# A nanobody against a BTB/POZ protein from Jimgerdemannia flammicorona

The nanobody covered a mixed surface on its target, a BTB/POZ protein from Jimgerdemannia flammicorona. Helices supplied nonpolar side chains and arginines, while a neighboring strand and its loops offered exposed backbone for hydrogen bonding. All structures and outcomes here were computed rather than measured, with the effect of each substitution inferred from how a predicted complex scored.

Target sequence, possibly a single domain of the protein: MINNITFNVNGRRWQTTRETVSNYPGTVLYRLINDPRFVGQELTINRDGDLFKYVLGFYRNKGVICVPPCVGGATVQNELVAYGFDGNKIVVTLENEHRLATVFLAP

Starting nanobody (VHH), 114 residues: QVQLVESGGGLVQVGGSLRLSCVVSGSVSNLDLLGWYRQAPGKRREMVADIYRYGIEVYAGSVKGRFTISRDNAKKTSYLQMNNVKPEDTGVYYCRLWDGGDYWGQGTQVTVSS

Residues were numbered sequentially along each chain, without an antibody numbering scheme. Each mutant was built on the best design so far, called the working design, and compared with it.

## The CDR2 contacts and the CDR3 salt bridge

The first mutant carried I56E. In the binder's CDR2, Ile56 had rested against target Val28, Arg47, Ala82 and Tyr83. The mutant scored far below the starting design and could not be placed on the target with confidence. Although Arg47 offered a possible charge partner, the site was largely nonpolar, and burying a carboxylate there probably cost more than a salt bridge could repay.

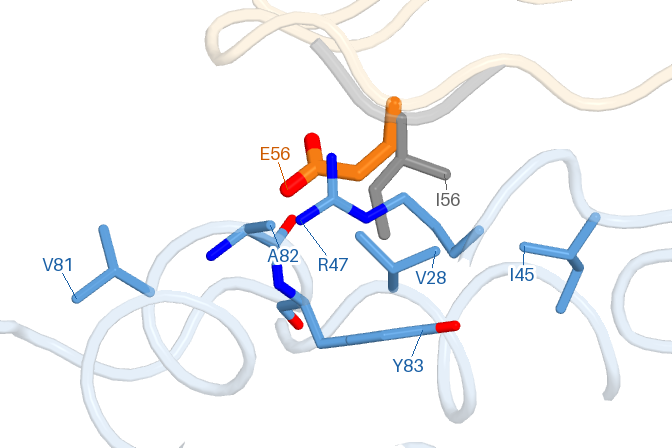
I56E laid onto the earlier design's pose near target Val28, Arg47, Ala82 and Tyr83, with the old side chain gray, the new one orange and target residues blue. Throughout, dashed lines are the polar contacts of just the one model drawn; only those that persist from model to model count as bonds in the text.

D102S replaced a CDR3 aspartate that formed a salt bridge with target Arg37. It scored far below the working design, and no reliable pose emerged. Serine can form hydrogen bonds but has no charge, so the loss suggested that this ion pair helped anchor the binder.

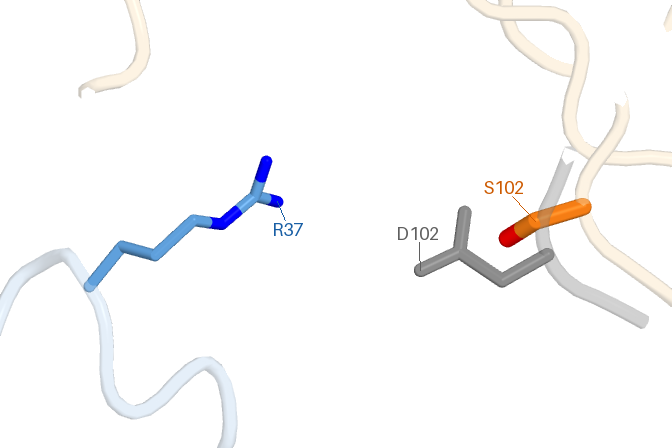
D102S and target Arg37.

I56M returned to the binder isoleucine lying among target Val28, Arg47, Ala82 and Tyr83. The score fell far below that of the working design. Methionine kept three of those partners but exchanged Ala82 for target Ile45, and binder Tyr52 lost its contact with target Arg31. Being hydrophobic was evidently not enough: a longer, more flexible chain may have filled the site less well than branched isoleucine.

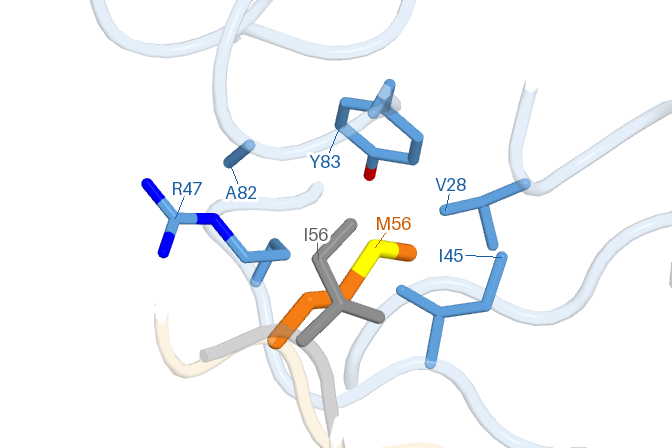
I56M among target Val28, Ile45, Arg47, Ala82 and Tyr83.

In Y59S, the substituted CDR2 tyrosine had shared a backbone hydrogen bond with target Thr44 and leaned on target Asn46. This mutant scored below the working design. Serine preserved the backbone bond but lost Asn46, and binder Ile56 came away from target Ala82. The tyrosine side chain probably helped seat this stretch of CDR2 in a way that the backbone alone could not.

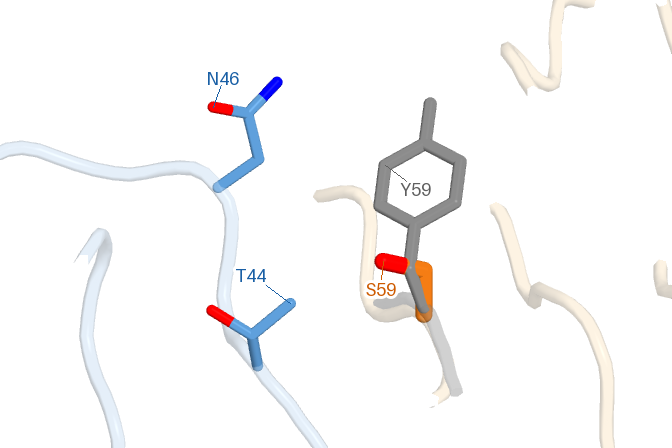
Y59S beside target Thr44 and Asn46.

The next mutant combined V58Y, W98L and D102Y. Binder Val58 had touched target Leu32 and Leu43, Trp98 had lain against target Arg31, and Asp102 had paired with target Arg37. Together the substitutions scored far below the working design and left the pose uncertain. Removing the acid at 102 had already proved costly by itself, so any additional harm from a bulkier residue at 58 or a smaller one at 98 could not be judged.

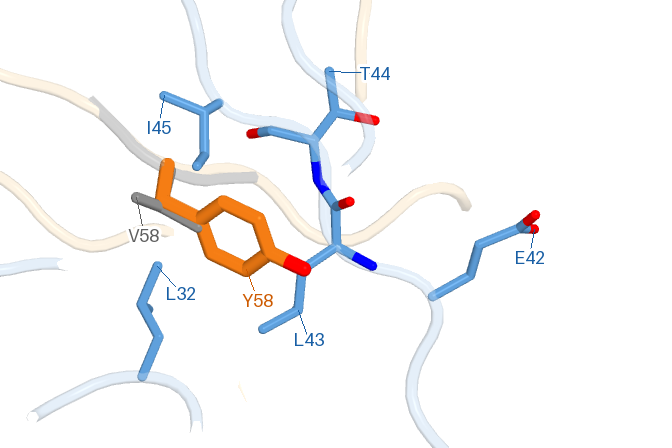
V58Y laid onto the earlier design's pose, near target Leu32, Leu43 and Ile45.

I56W put the largest aromatic side chain where binder Ile56 met target Val28, Arg47, Ala82 and Tyr83. The result was a score far below the working design's, with no dependable model of the complex. The rigid indole was probably too big for the site. All the substitutions here had been discarded, so the starting sequence remained the working design.

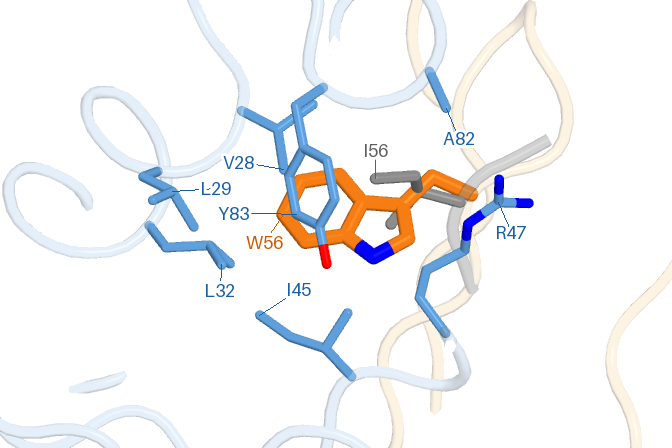
I56W laid onto the earlier design's pose, surrounded by target Val28, Leu32, Ile45, Arg47, Ala82 and Tyr83.

## The helical face from Val28 to Phe38

Y52W, Y54G and D102E were tested together. In CDR2, Tyr52 had contacted target Val28 and Arg31, while Tyr54 only grazed target Val81 and Ala82. In CDR3, Asp102 held the salt bridge to target Arg37. The mutant scored above the working design and replaced it, with all three substitutions carried forward.

Trp52 kept both of the tyrosine's partners and added target Leu32, Gly54 just brushed Ala82, and Glu102 maintained the salt bridge. Elsewhere, binder Asp50 gained contact with target Phe38 and binder Arg96 with Arg37, although binder Asp32 lost its salt bridge to Arg31. Broader nonpolar contact may have helped, but no single substitution could be credited.

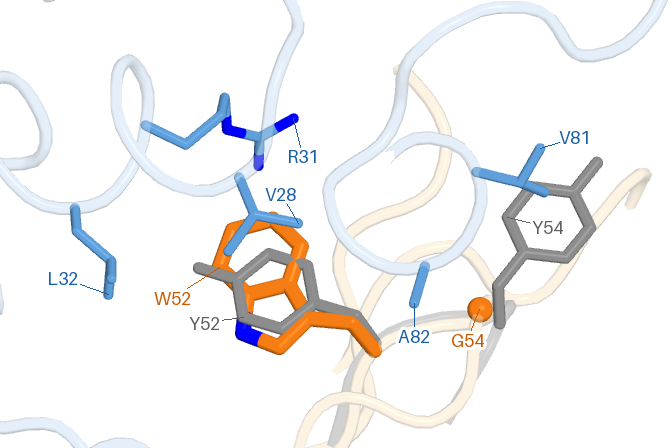
Y52W and Y54G with target Val28, Arg31, Leu32, Val81 and Ala82.

E102G removed the binder glutamate that now paired with target Arg37. This mutant scored far below the new working design. Glycine made no lasting contact with the target, and binder Trp98 left target Arg31, while the salt bridge from binder Asp32 to Arg31 returned. Taken with the serine result, this pointed to a need for negative charge at position 102, which the recovered salt bridge apparently could not replace.

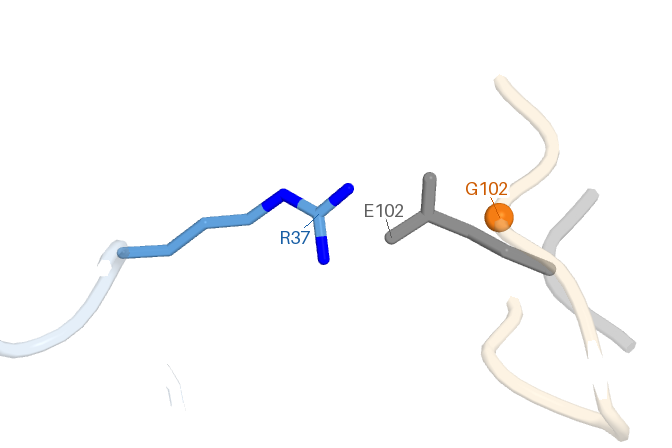
E102G and target Arg37.

Another mutant brought together W52Y, R96Y and E102W. Binder Trp52 had covered target Val28, Arg31 and Leu32, and Glu102 had paired with target Arg37. Arg96 in CDR3 had formed a salt bridge with target Asp35 while lying against the like-charged Arg37. The combination scored far below the working design, and its placement on the target was unreliable. Losing both CDR3 salt bridges was a likely cause, though the substitutions were not separated.

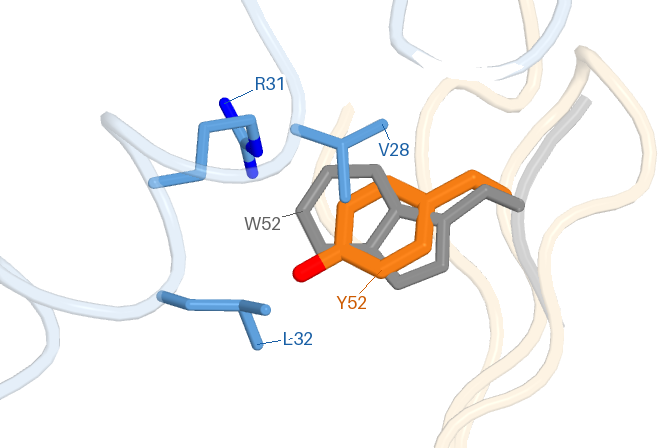
W52Y near target Val28, Arg31 and Leu32.

W52F put a smaller ring in place of the binder tryptophan on target Val28, Arg31 and Leu32. It scored above the working design and was kept. Phenylalanine held all three contacts and also reached target Phe38. Binder Asp32 regained its salt bridge with Arg31 and binder Lys64 gained a hydrogen bond to target Asn10, whereas binder Met47 lost one to the backbone of target Gln41. A compact, wholly nonpolar ring probably settled more easily against this helical face.

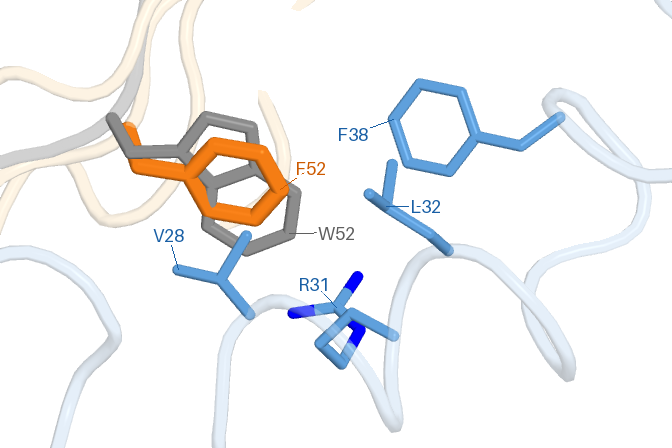
W52F with target Val28, Arg31, Leu32 and Phe38.

D50V replaced a CDR2 aspartate that sat against target Phe38. With a score above that of its parent, this mutant became the working design. Valine retained the Phe38 contact, binder Val58 reached target Ile45, and the hydrogen bond from binder Met47 to target Gln41 returned. Binder Leu33 and Phe52 both stopped packing against Phe38. The gain plausibly came from setting a nonpolar side chain against the ring, where an aspartate would have had to shed water.

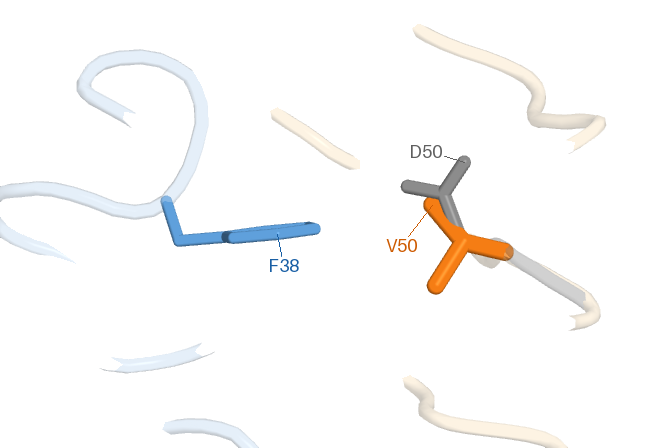
D50V beside target Phe38.

## CDR2 between the helices and the strand

D32E, F52I and Y59F made up the next mutant. Asp32 in CDR1 had paired with target Arg31, and binder Phe52 had spanned target Val28, Arg31 and Leu32. Binder Tyr59 had bonded to the backbone of target Thr44 and touched Asn46. The mutant scored far below the working design.

Glu32 found no stable partner, Ile52 touched only Val28, and Phe59 kept the backbone bond but lost Asn46. Binder Trp98 gained contact with Arg31, but binder Lys64 and Arg96 lost their respective hydrogen bond to target Asn10 and packing against target Arg37. Each substitution looked conservative yet gave up a contact, so none could be singled out.

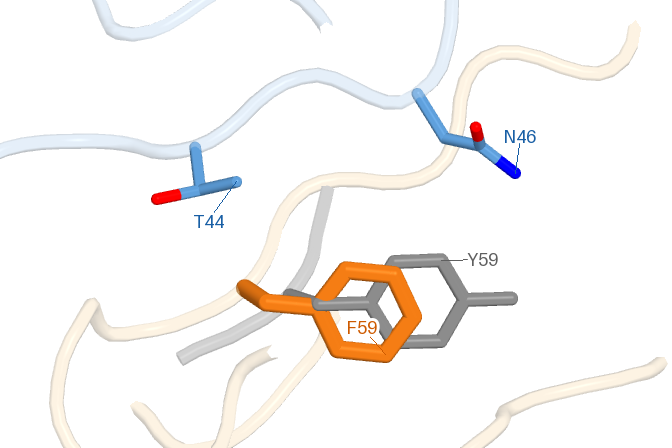
Y59F near target Thr44 and Asn46.

I56K introduced a positive charge where binder Ile56 contacted target Val28, Arg47, Ala82 and Tyr83. Its score came out far below the working design's. The nanobody adopted a different pose, in which Lys56 had no persistent contact with the target. A long, charged side chain was probably a poor match for a mostly nonpolar site bordered by an arginine.

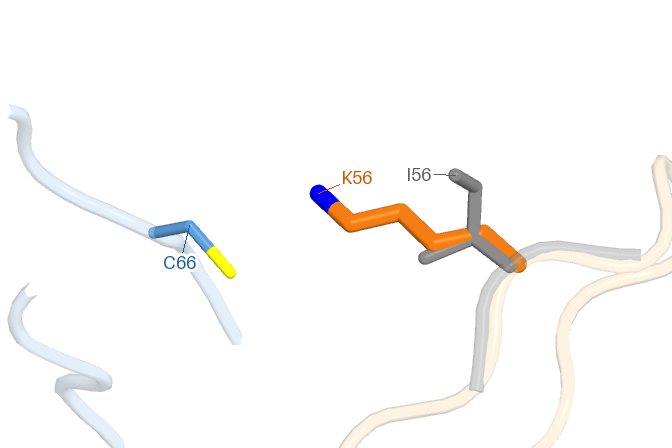
I56K with target Cys66, showing the earlier binder laid onto the mutant's pose.

L33F, V50I and V58P were then combined. Leu33 in CDR1 had only skimmed target Arg31, Asp35 and Phe38. Binder Val50 had rested on Phe38, and Val58 on target Leu32, Leu43 and Ile45. This set scored far below the working design.

Phe33 packed against Arg31, but Ile50 merely grazed Leu32, and Pro58 retained only Leu32. Binder Glu57 lost its backbone bond to target Asn46, Tyr59 lost its contact with that residue, and Met47 lost its bond to target Gln41. New framework contacts, from Tyr37 to target Asp35 and from Arg45 to target Arg37, did not compensate. Proline restricts the backbone and may have disturbed the pairing along the strand, although its effect was not isolated.

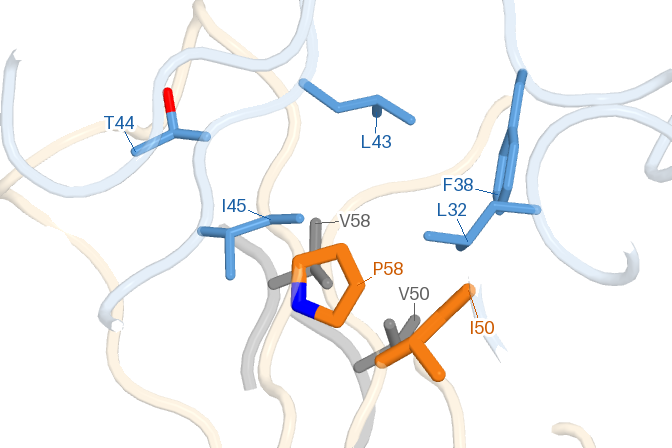
V58P and V50I with target Leu32, Phe38, Leu43 and Ile45.

F52W restored tryptophan where binder Phe52 lay on target Val28, Arg31 and Leu32, this time with valine at binder position 50. The mutant scored far below the working design. The indole kept Val28 but otherwise shifted to target Thr27 and Gly84. Binder Asp32 lost its salt bridge, and Met47 and Glu57 each lost a hydrogen bond, while binder Tyr37, Arg45 and Trp98 gained contacts.

Tryptophan had belonged to an improved design when position 50 was aspartate, so its fit appeared to depend on that neighbor. Phenylalanine scored above it in both backgrounds.

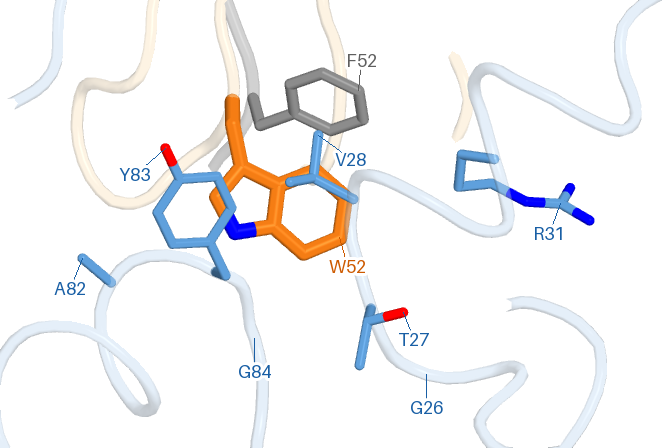
F52W near target Thr27, Val28, Arg31 and Gly84.

A further mutant carried F52H, Y59F and R96Q. Binder Phe52 had contacted target Val28, Arg31 and Leu32, Tyr59 had engaged target Thr44 and Asn46, and Arg96 had paired with target Asp35 while touching Arg37. The score dropped far below that of the working design.

His52 reached only Val28, Phe59 again kept just the backbone bond, and Gln96 lost the salt bridge and scarcely met Arg37. Binder Met47 lost its contacts with target Phe38, Gln41 and Leu43, although binder Tyr37, Arg45 and Val50 made new ones. Any benefit from removing a positive charge beside Arg37 was apparently outweighed, but the losses could not be assigned to one substitution.

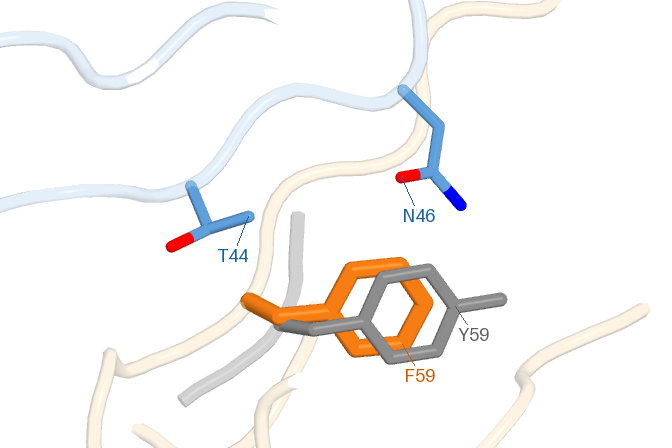
Y59F with target Thr44 and Asn46.

## The whole interface

The best design carried D50V, Y52F, Y54G and D102E. It scored far above the starting nanobody, and its interface was predicted with confidence.

Final sequence: QVQLVESGGGLVQVGGSLRLSCVVSGSVSNLDLLGWYRQAPGKRREMVAVIFRGGIEVYAGSVKGRFTISRDNAKKTSYLQMNNVKPEDTGVYYCRLWDGGEYWGQGTQVTVSS

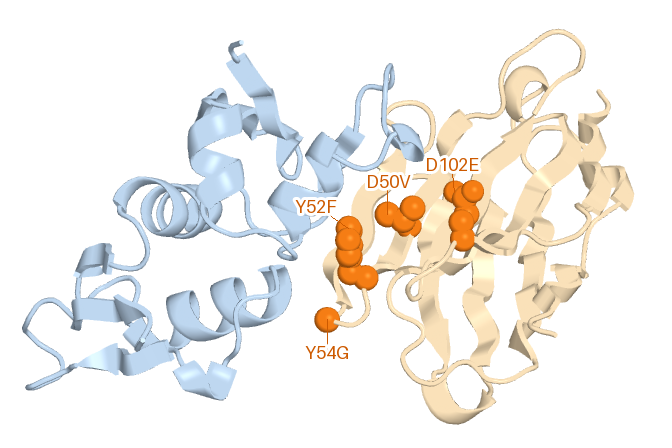
The final complex, with the target pale blue, the binder pale orange and side chains that differ from the start shown as orange spheres.

The predictions favored nonpolar CDR2 side chains of closely matched size. Isoleucine was preferred at binder position 56, among target Val28, Arg47, Ala82 and Tyr83, over charged, longer or bulkier residues. Phenylalanine at 52 suited target Val28, Arg31 and Leu32, and valine at 50 suited target Phe38 better than aspartate. Tryptophan at 52 was disfavored, especially alongside Val50. Glycine at 54 was compatible with the best score but was never tested alone.

Along the target strand, the favored models kept backbone hydrogen bonds from binder Glu57, Tyr59 and Gly61 to target Asn46, Thr44 and Glu42, respectively. Tyrosine was preferred to serine at 59, and binder Val58 and Met47 covered the adjoining nonpolar surface.

Among the charged contacts, the predictions most clearly favored an acid at binder position 102 facing target Arg37. The best model also paired binder Arg96 with target Asp35 and binder Asp32 with target Arg31, though neither binder residue was substituted alone. The changes most consistently disfavored were removing the charge at 102 and replacing Ile56.